Engineer: The target is a HicA family addiction module toxin from Heliorestis: MKIAHRLPTLSGMDVAKVLCREGFEQRRQKGSHMRFVKVEPKAVFSVTIPGNQKDLKKGTLMGILQQAGLSKEKFLRLLSA

The starting nanobody, numbered sequentially along its chain, is: EVQLVESGGGLVQAGGSLRLSCAASGRTSSIEVMGWFRQAPGKERTFVARIDLFNGSTYYADSVKGRFTISRDNAKNTVYLQMNSLKPEDTAIYYCAATTSETVGPGYNYWGQGTQVTVSS

Computed backbone of the complex, before any changes:
Amino acid sequence: MKIAHRLPTLSGMDVAKVLCREGFEQRRQKGSHMRFVKVEPKAVFSVTIPGNQKDLKKGTLMGILQQAGLSKEKFLRLLSA
Amino acid sequence: EVQLVESGGGLVQAGGSLRLSCAASGRTSSIEVMGWFRQAPGKERTFVARIDLFNGSTYYADSVKGRFTISRDNAKNTVYLQMNSLKPEDTAIYYCAATTSETVGPGYNYWGQGTQVTVSS
């Protein structure tokens, strides 16, 4: 059986769903960008996602993960759960 | 741009109470989260409390839980920190902080100049 080692094609909405599972809440949208904020006890993480992109570039995705404080490994686990 | 100005600090005896205010100005409709931090002499700045203006949720550091209350007024431009049962270890400069709809990444990006709170025994 062939195991896929590549990130699947992801839309902005796919990433938004993962952030919500990780505790982010959607805020007011600004233009075409969706905005998500996670307010933890002592920290705040603020993320902006292009809402109109169905195939996010790898660099854009990694930037979103950085804003969210998520590692690639944790993000991949959240995708497969 | 958002500007934050703290007020209400002063000298108070242990067991007393004090209310700090953080007045926001500028593009205040963009503010999403406001918080209070404090820095004691020779120490790092530490978290005290925050309020999420979007949904009203609050959180407090363990050291102040039950004694301090963060709240906001109806205008949404001012946040308060009611400090009760004050102790000498609460002595610090208290800073107001905020995030806005343009903030990205971790942390708060707007800070006030601070207000001194001194609690004498």

Analyst: All structures and binding outcomes here are computed predictions rather than measurements.

Engineer: Suppose someone swaps D52K and T103I into the binder. Is that an upgrade for binding?

Analyst: No, a large predicted downgrade. Binder Asp52 forms a salt bridge with target Arg27, though it also lies near the target's like-charged Glu25. Binder Thr103 makes a backbone hydrogen bond to target Arg35 and rests against target Ser46. Lysine may repel Arg27, but the mutant has no reliable pose, and neither change is tested alone.

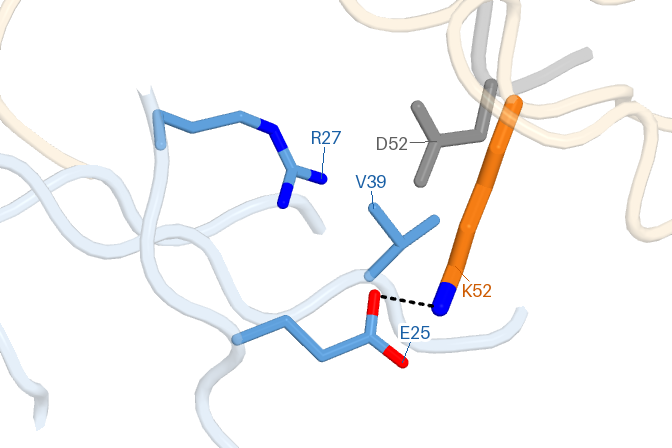
D52K beside target Glu25, Arg27 and Val39, with the old side chain gray, the new one orange and target residues blue. Each close-up shows one of several predicted models, with close polar atoms joined by dashes; some don't hold up in repeat predictions, and the text doesn't count them.

Engineer: How would you describe the impact of T103N, V104S and P106Y on binding?

Analyst: Negative, the predictions say. These CDR3 positions normally touch the target's Arg35, Ser46, Gln67 and Phe45. The mutant cannot be placed with confidence, so which contacts suffer is unclear.

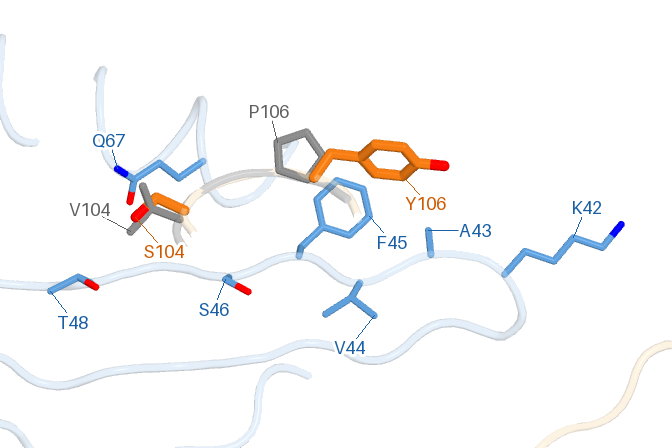
P106Y and V104S with target Val44, Phe45, Ser46 and Gln67.

Engineer: Do E102D and P106N leave binding intact?

Analyst: No, they impair predicted binding. In the parent sequence, Glu102 pairs with target Lys30, and Pro106 lies against target Phe45. Without a dependable pose, the effect of shortening the acid cannot be separated from that of losing the proline ring.

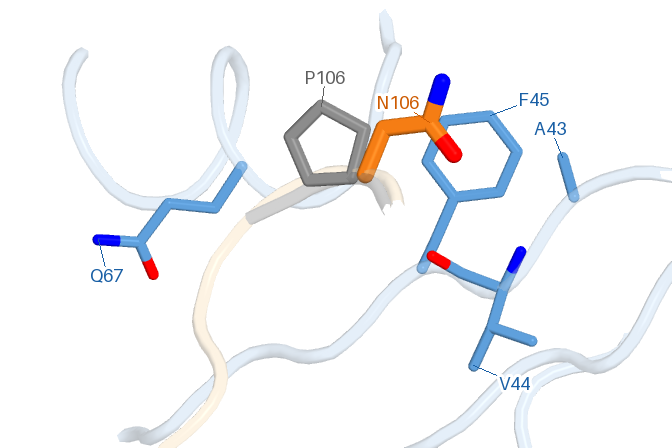
P106N with target Val44, Phe45 and Gln67.

Engineer: Would swapping in Y59V and S101Q be an upgrade?

Analyst: No, more of a wash in the predictions, so the starting design remains the parent sequence. Binder Val59 meets target Pro41 as tyrosine does, and framework Phe47 now touches that proline too. Binder Gln101 keeps the backbone hydrogen bond to target Arg35, which probably depends little on the side chain at 101.

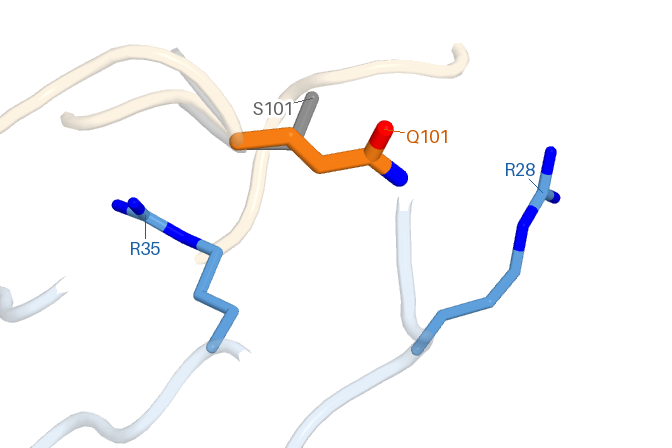
S101Q with target Arg28 and Arg35.

Engineer: What is the impact of R50I on binding?

Analyst: Positive, as modelled, and this mutant becomes the parent sequence. Arg50 in CDR2 leans on target Val39 and hydrogen bonds to the backbone of target Glu40, whereas isoleucine only grazes that stretch. Meanwhile, binder Tyr59 moves from target Pro41 to Val39, and binder Phe47 picks up Pro41. A smaller, uncharged residue may let these rings settle against the nonpolar patch.

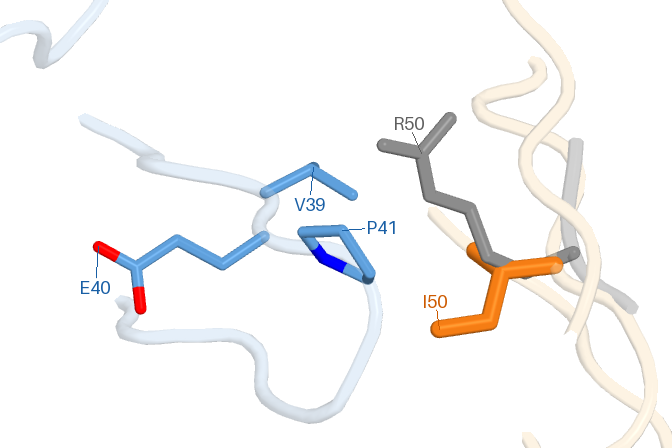
R50I with target Val39, Glu40 and Pro41.

Engineer: Do I50L, S101F and P106S leave binding intact?

Analyst: Yes, predicted binding is essentially untouched, and the changes are not kept. Binder Leu50 rests on target Val39, Phe101 adds packing to its backbone bond with target Arg35, and Ser106 still meets target Phae45. Binder Thr103 loses target Ser46, so gains and losses may cancel.

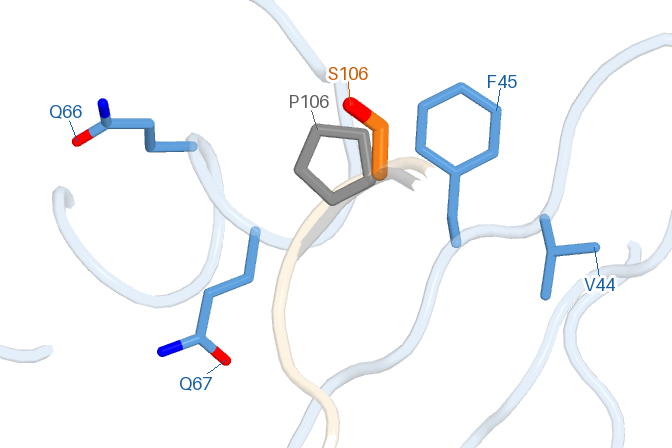
P106S with target Val44, Phe45, Gln66 and Gln67.

Engineer: Suppose someone introduces F54Y and G105D. Is that an upgrade?

Analyst: No, a steep computed downgrade. Binder Tyr54 preserves the packing against target Arg27. However, Gly105 in CDR3 bonds backbone to backbone with target Ser46, while aspartate finds no lasting contact, and binder Thr103 also loses Ser46. That suggests the loop needs glycine to lie along this target strand.

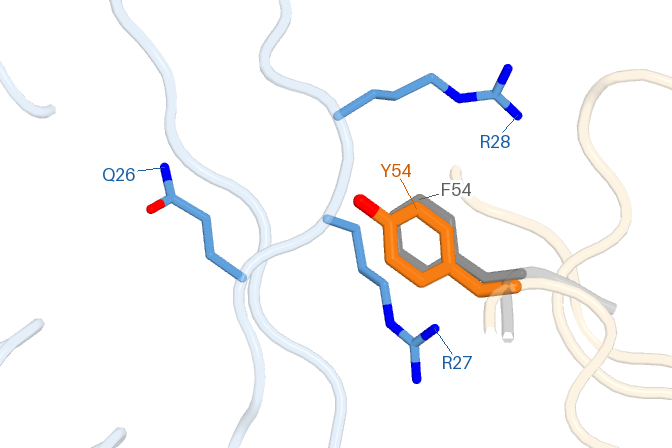
F54Y with target Gln26, Arg27 and Arg28.

Engineer: How would you describe the impact of T99S, S101N and Y108V?

Analyst: Negative, going by the predictions. Binder Thr99 and Tyr108 both press against target Val44. Val108 still does, but Ser99 hardly reaches it, while Asn101 retains the backbone bond to target Arg35. The smaller side chains may cover Val44 less well.

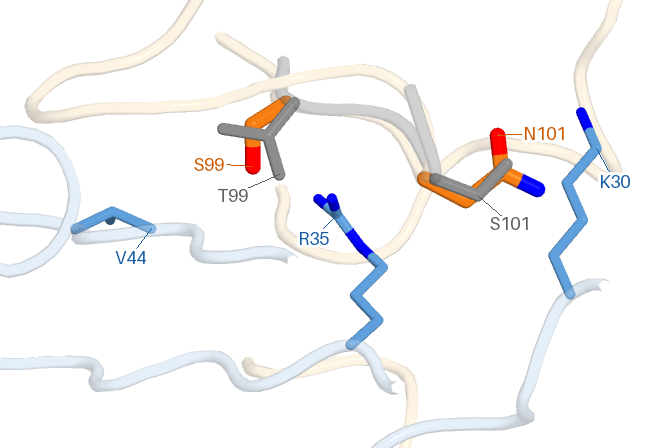
S101N and T99S with target Lys30, Arg35 and Val44.

Engineer: Is binding intact after E32M, S101V and E102Y?

Analyst: No, it is predicted to be badly impaired. Glu32 in CDR1 gives up its salt bridge with target Arg35, and methionine sits against target Val37 and Ser46 instead. The binder shifts: its Thr100 and Thr103 lose their backbone bonds to Arg35, and Thr103 leaves Ser46. Binder Val101 keeps its bond and adds packing against Arg35. Glu102 only brushes that arginine in this parent sequence, and Tyr102 holds no stable contact. Losing the salt bridge is a plausible cause, though it is not isolated.

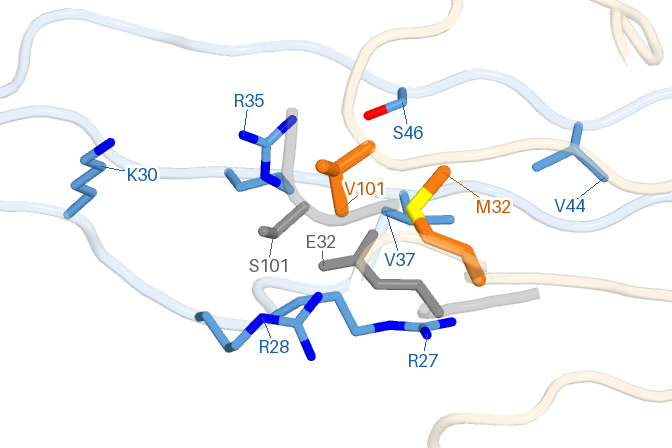
E32M and S101V with target Arg35, Val37 and Ser46.

Engineer: Would G105L with G107D be an upgrade?

Analyst: No, a major downgrade is expected. The binder's Gly105 and Gly107 hydrogen bond to the main chain of target Ser46 and Val44, respectively. The mutant has no trustworthy pose, but added side chains could crowd this pairing or restrict the backbone shapes it needs.

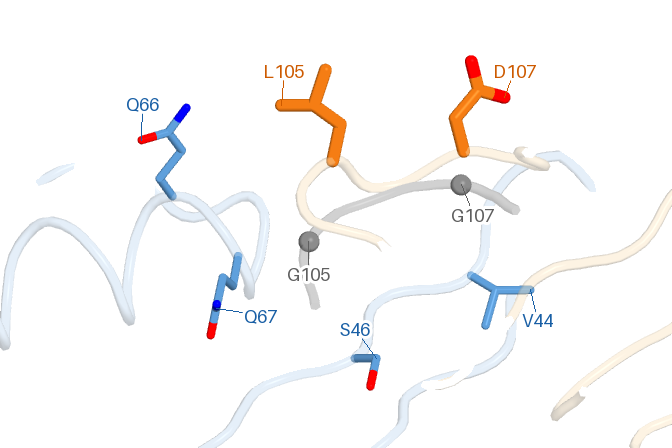
G105L and G107D with target Val44, Ser46, Gln66 and Gln67.

Engineer: What impact do F54L, G105Q and G107Y have?

Analyst: A strongly negative one, as computed. The changes replace the ring lying on target Arg27 and the same strand-pairing glycines. No clear placement emerges, but a similar result with different replacements suggests that glycine itself matters.

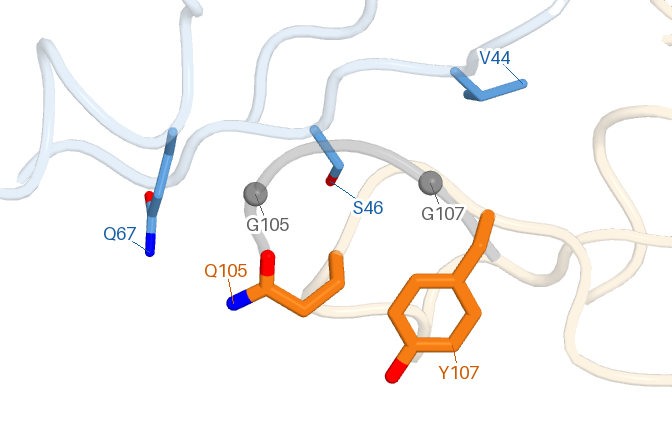
G105Q and G107Y with target Val44, Ser46 and Gln67.

Engineer: Do F54Y, G107L and Y108F leave binding intact?

Analyst: No, they severely impair modelled binding, and the pose is uncertain. Binder positions 54 and 108, which meet target Arg27 and Val44 in the parent sequence, stay aromatic. I therefore suspect G107L, which adds bulk where the backbones pair.

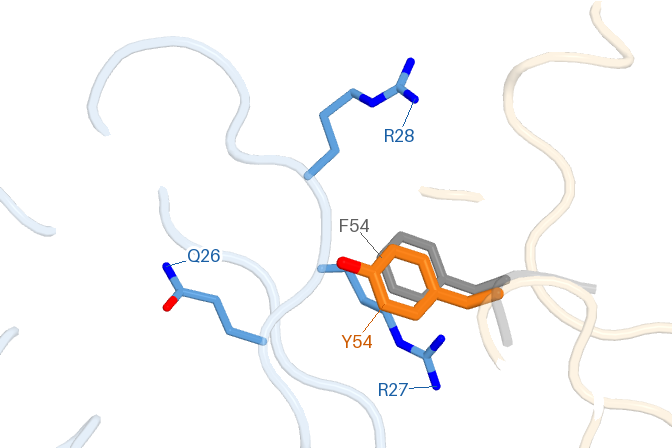
F54Y with target Gln26, Arg27 and Arg28.

Engineer: Suppose someone swaps in T103S and G105S. Is that an upgrade?

Analyst: No, a large predicted downgrade. Binder Ser103 only skims target Arg35 and Ser46, losing threonine's hydrogen bond and packing. Ser105 loses the backbone bond to Ser46 and scarcely reaches target Val44. Binder Ser101 gains packing against Arg35, apparently too little to compensate.

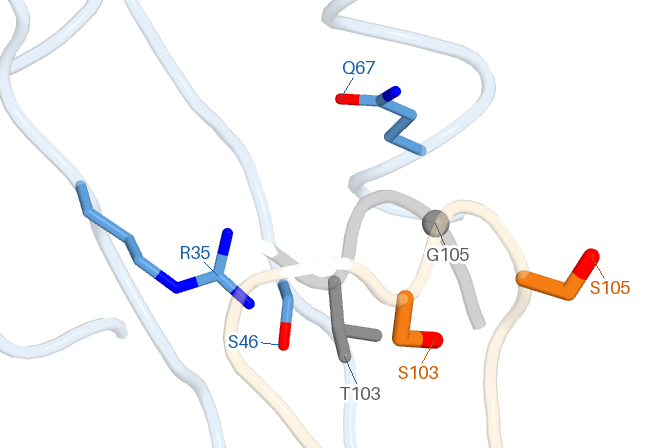
T103S and G105S with target Arg35, Ser46 and Gln67.

Engineer: How would you describe the impact of T103A and G107Y?

Analyst: Very negative, according to the predictions. Alanine trims the binder side chain resting on target Ser46, and tyrosine replaces the glycine paired with target Val44. Either could unseat CDR3, but the pose is too uncertain to tell.

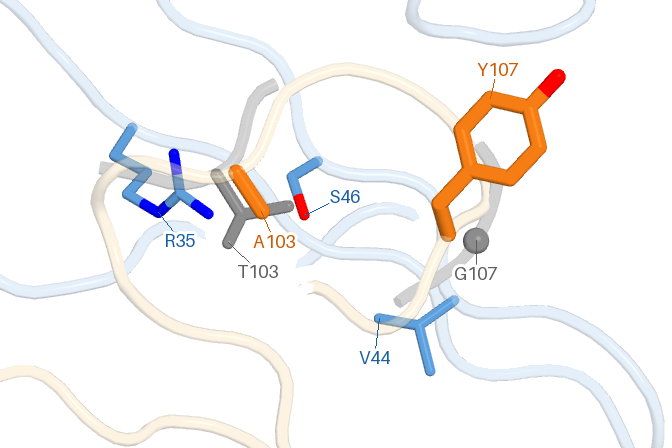
T103A and G107Y with target Arg35, Val44 and Ser46.

Engineer: Do F54E, S101T and E102D leave binding intact?

Analyst: Yes, and they improve predicted binding, so all three join R50I in the parent sequence. Binder Asp102 forms a salt bridge with target Lys30, where Glu102 merely brushes target Arg35. Glu54 keeps the packing against target Arg27, Thr101 keeps the backbone bond to Arg35, and binder Tyr59 regains target Pro41. Acids plausibly suit this basic surface, though no single change can take the credit.

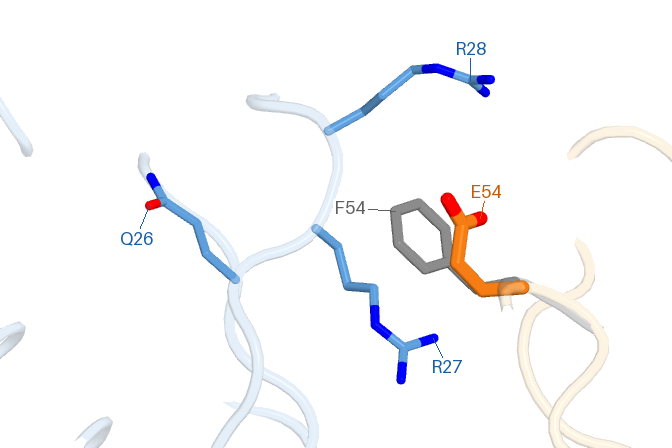
F54E with target Gln26, Arg27 and Arg28.

Engineer: Would swapping in I50V and V104T be an upgrade?

Analyst: Yes, a predicted upgrade, and both are kept. Binder Val50 nestles against target Val39, which Ile50 only grazes, and Val33 in CDR1 now reaches it too. Binder Thr104 meets target Gln67 as valine does, with a hydroxyl that may suit this polar neighbor. Either change could be responsible.

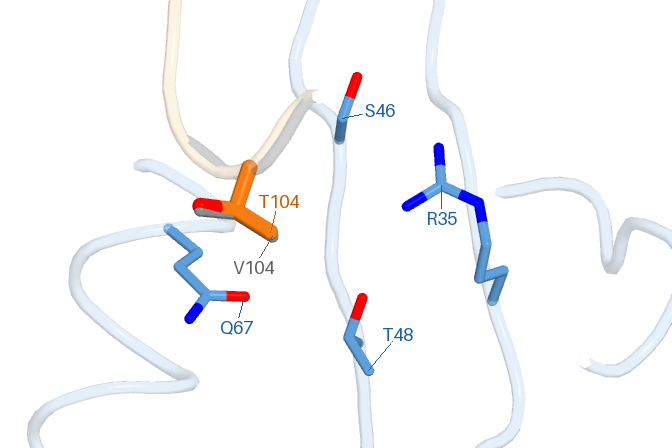
V104T with target Arg35, Ser46, Thr48 and Gln67.

Engineer: Which design is best overall?

Analyst: The one carrying valine at 50 along with F54E, S101T, E102D and V104T, predicted to bind far better than the start: EVQLVESGGGLVQAGGSLRLSCAASGRTSSIEVMGWFRQAPGKERTFVAVIDLENGSTYYADSVKGRFTISRDNAKNTVYLQMNSLKPEDTAIYYCAATTTDTTGPGYNYWGQGTQVTVSS

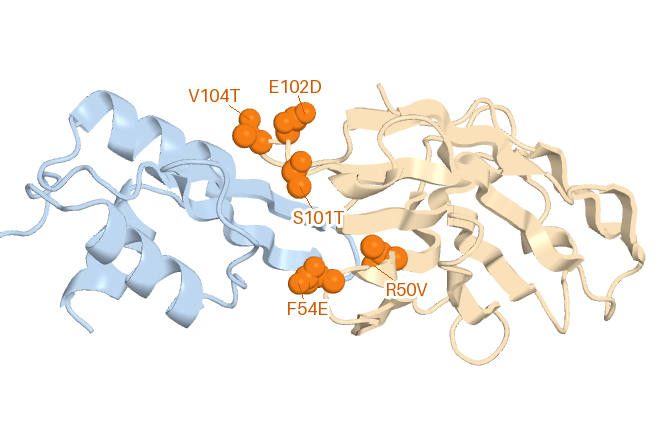
The final complex, with the target pale blue, the binder pale orange and side chains that differ from the start as orange spheres.

Engineer: What does this target want from a binder?

Analyst: The predictions favor a CDR3 that lies along the target's strands. Binder Gly105 and Gly107 pair with target Ser46 and Val44, while threonines at 100, 101 and 103 make backbone bonds to target Arg35. Binder Thr99 and Tyr108 cover Val44, and position 101 accepts varied side chains.

They also favor acids facing the target's basic residues: binder Glu32 at Arg35, Asp52 and Glu54 at Arg27, and Asp102 at Lys30. At binder position 50, a compact hydrophobic side chain suits target Val39 better than arginine does.

Above all, they argue against replacing either glycine, since every such mutant fares far worse, although each carries more than one change. With the same caveat, they disfavor removing the binder's acids at 32 and 52, replacing Thr103, or shrinking the side chains around target Val44.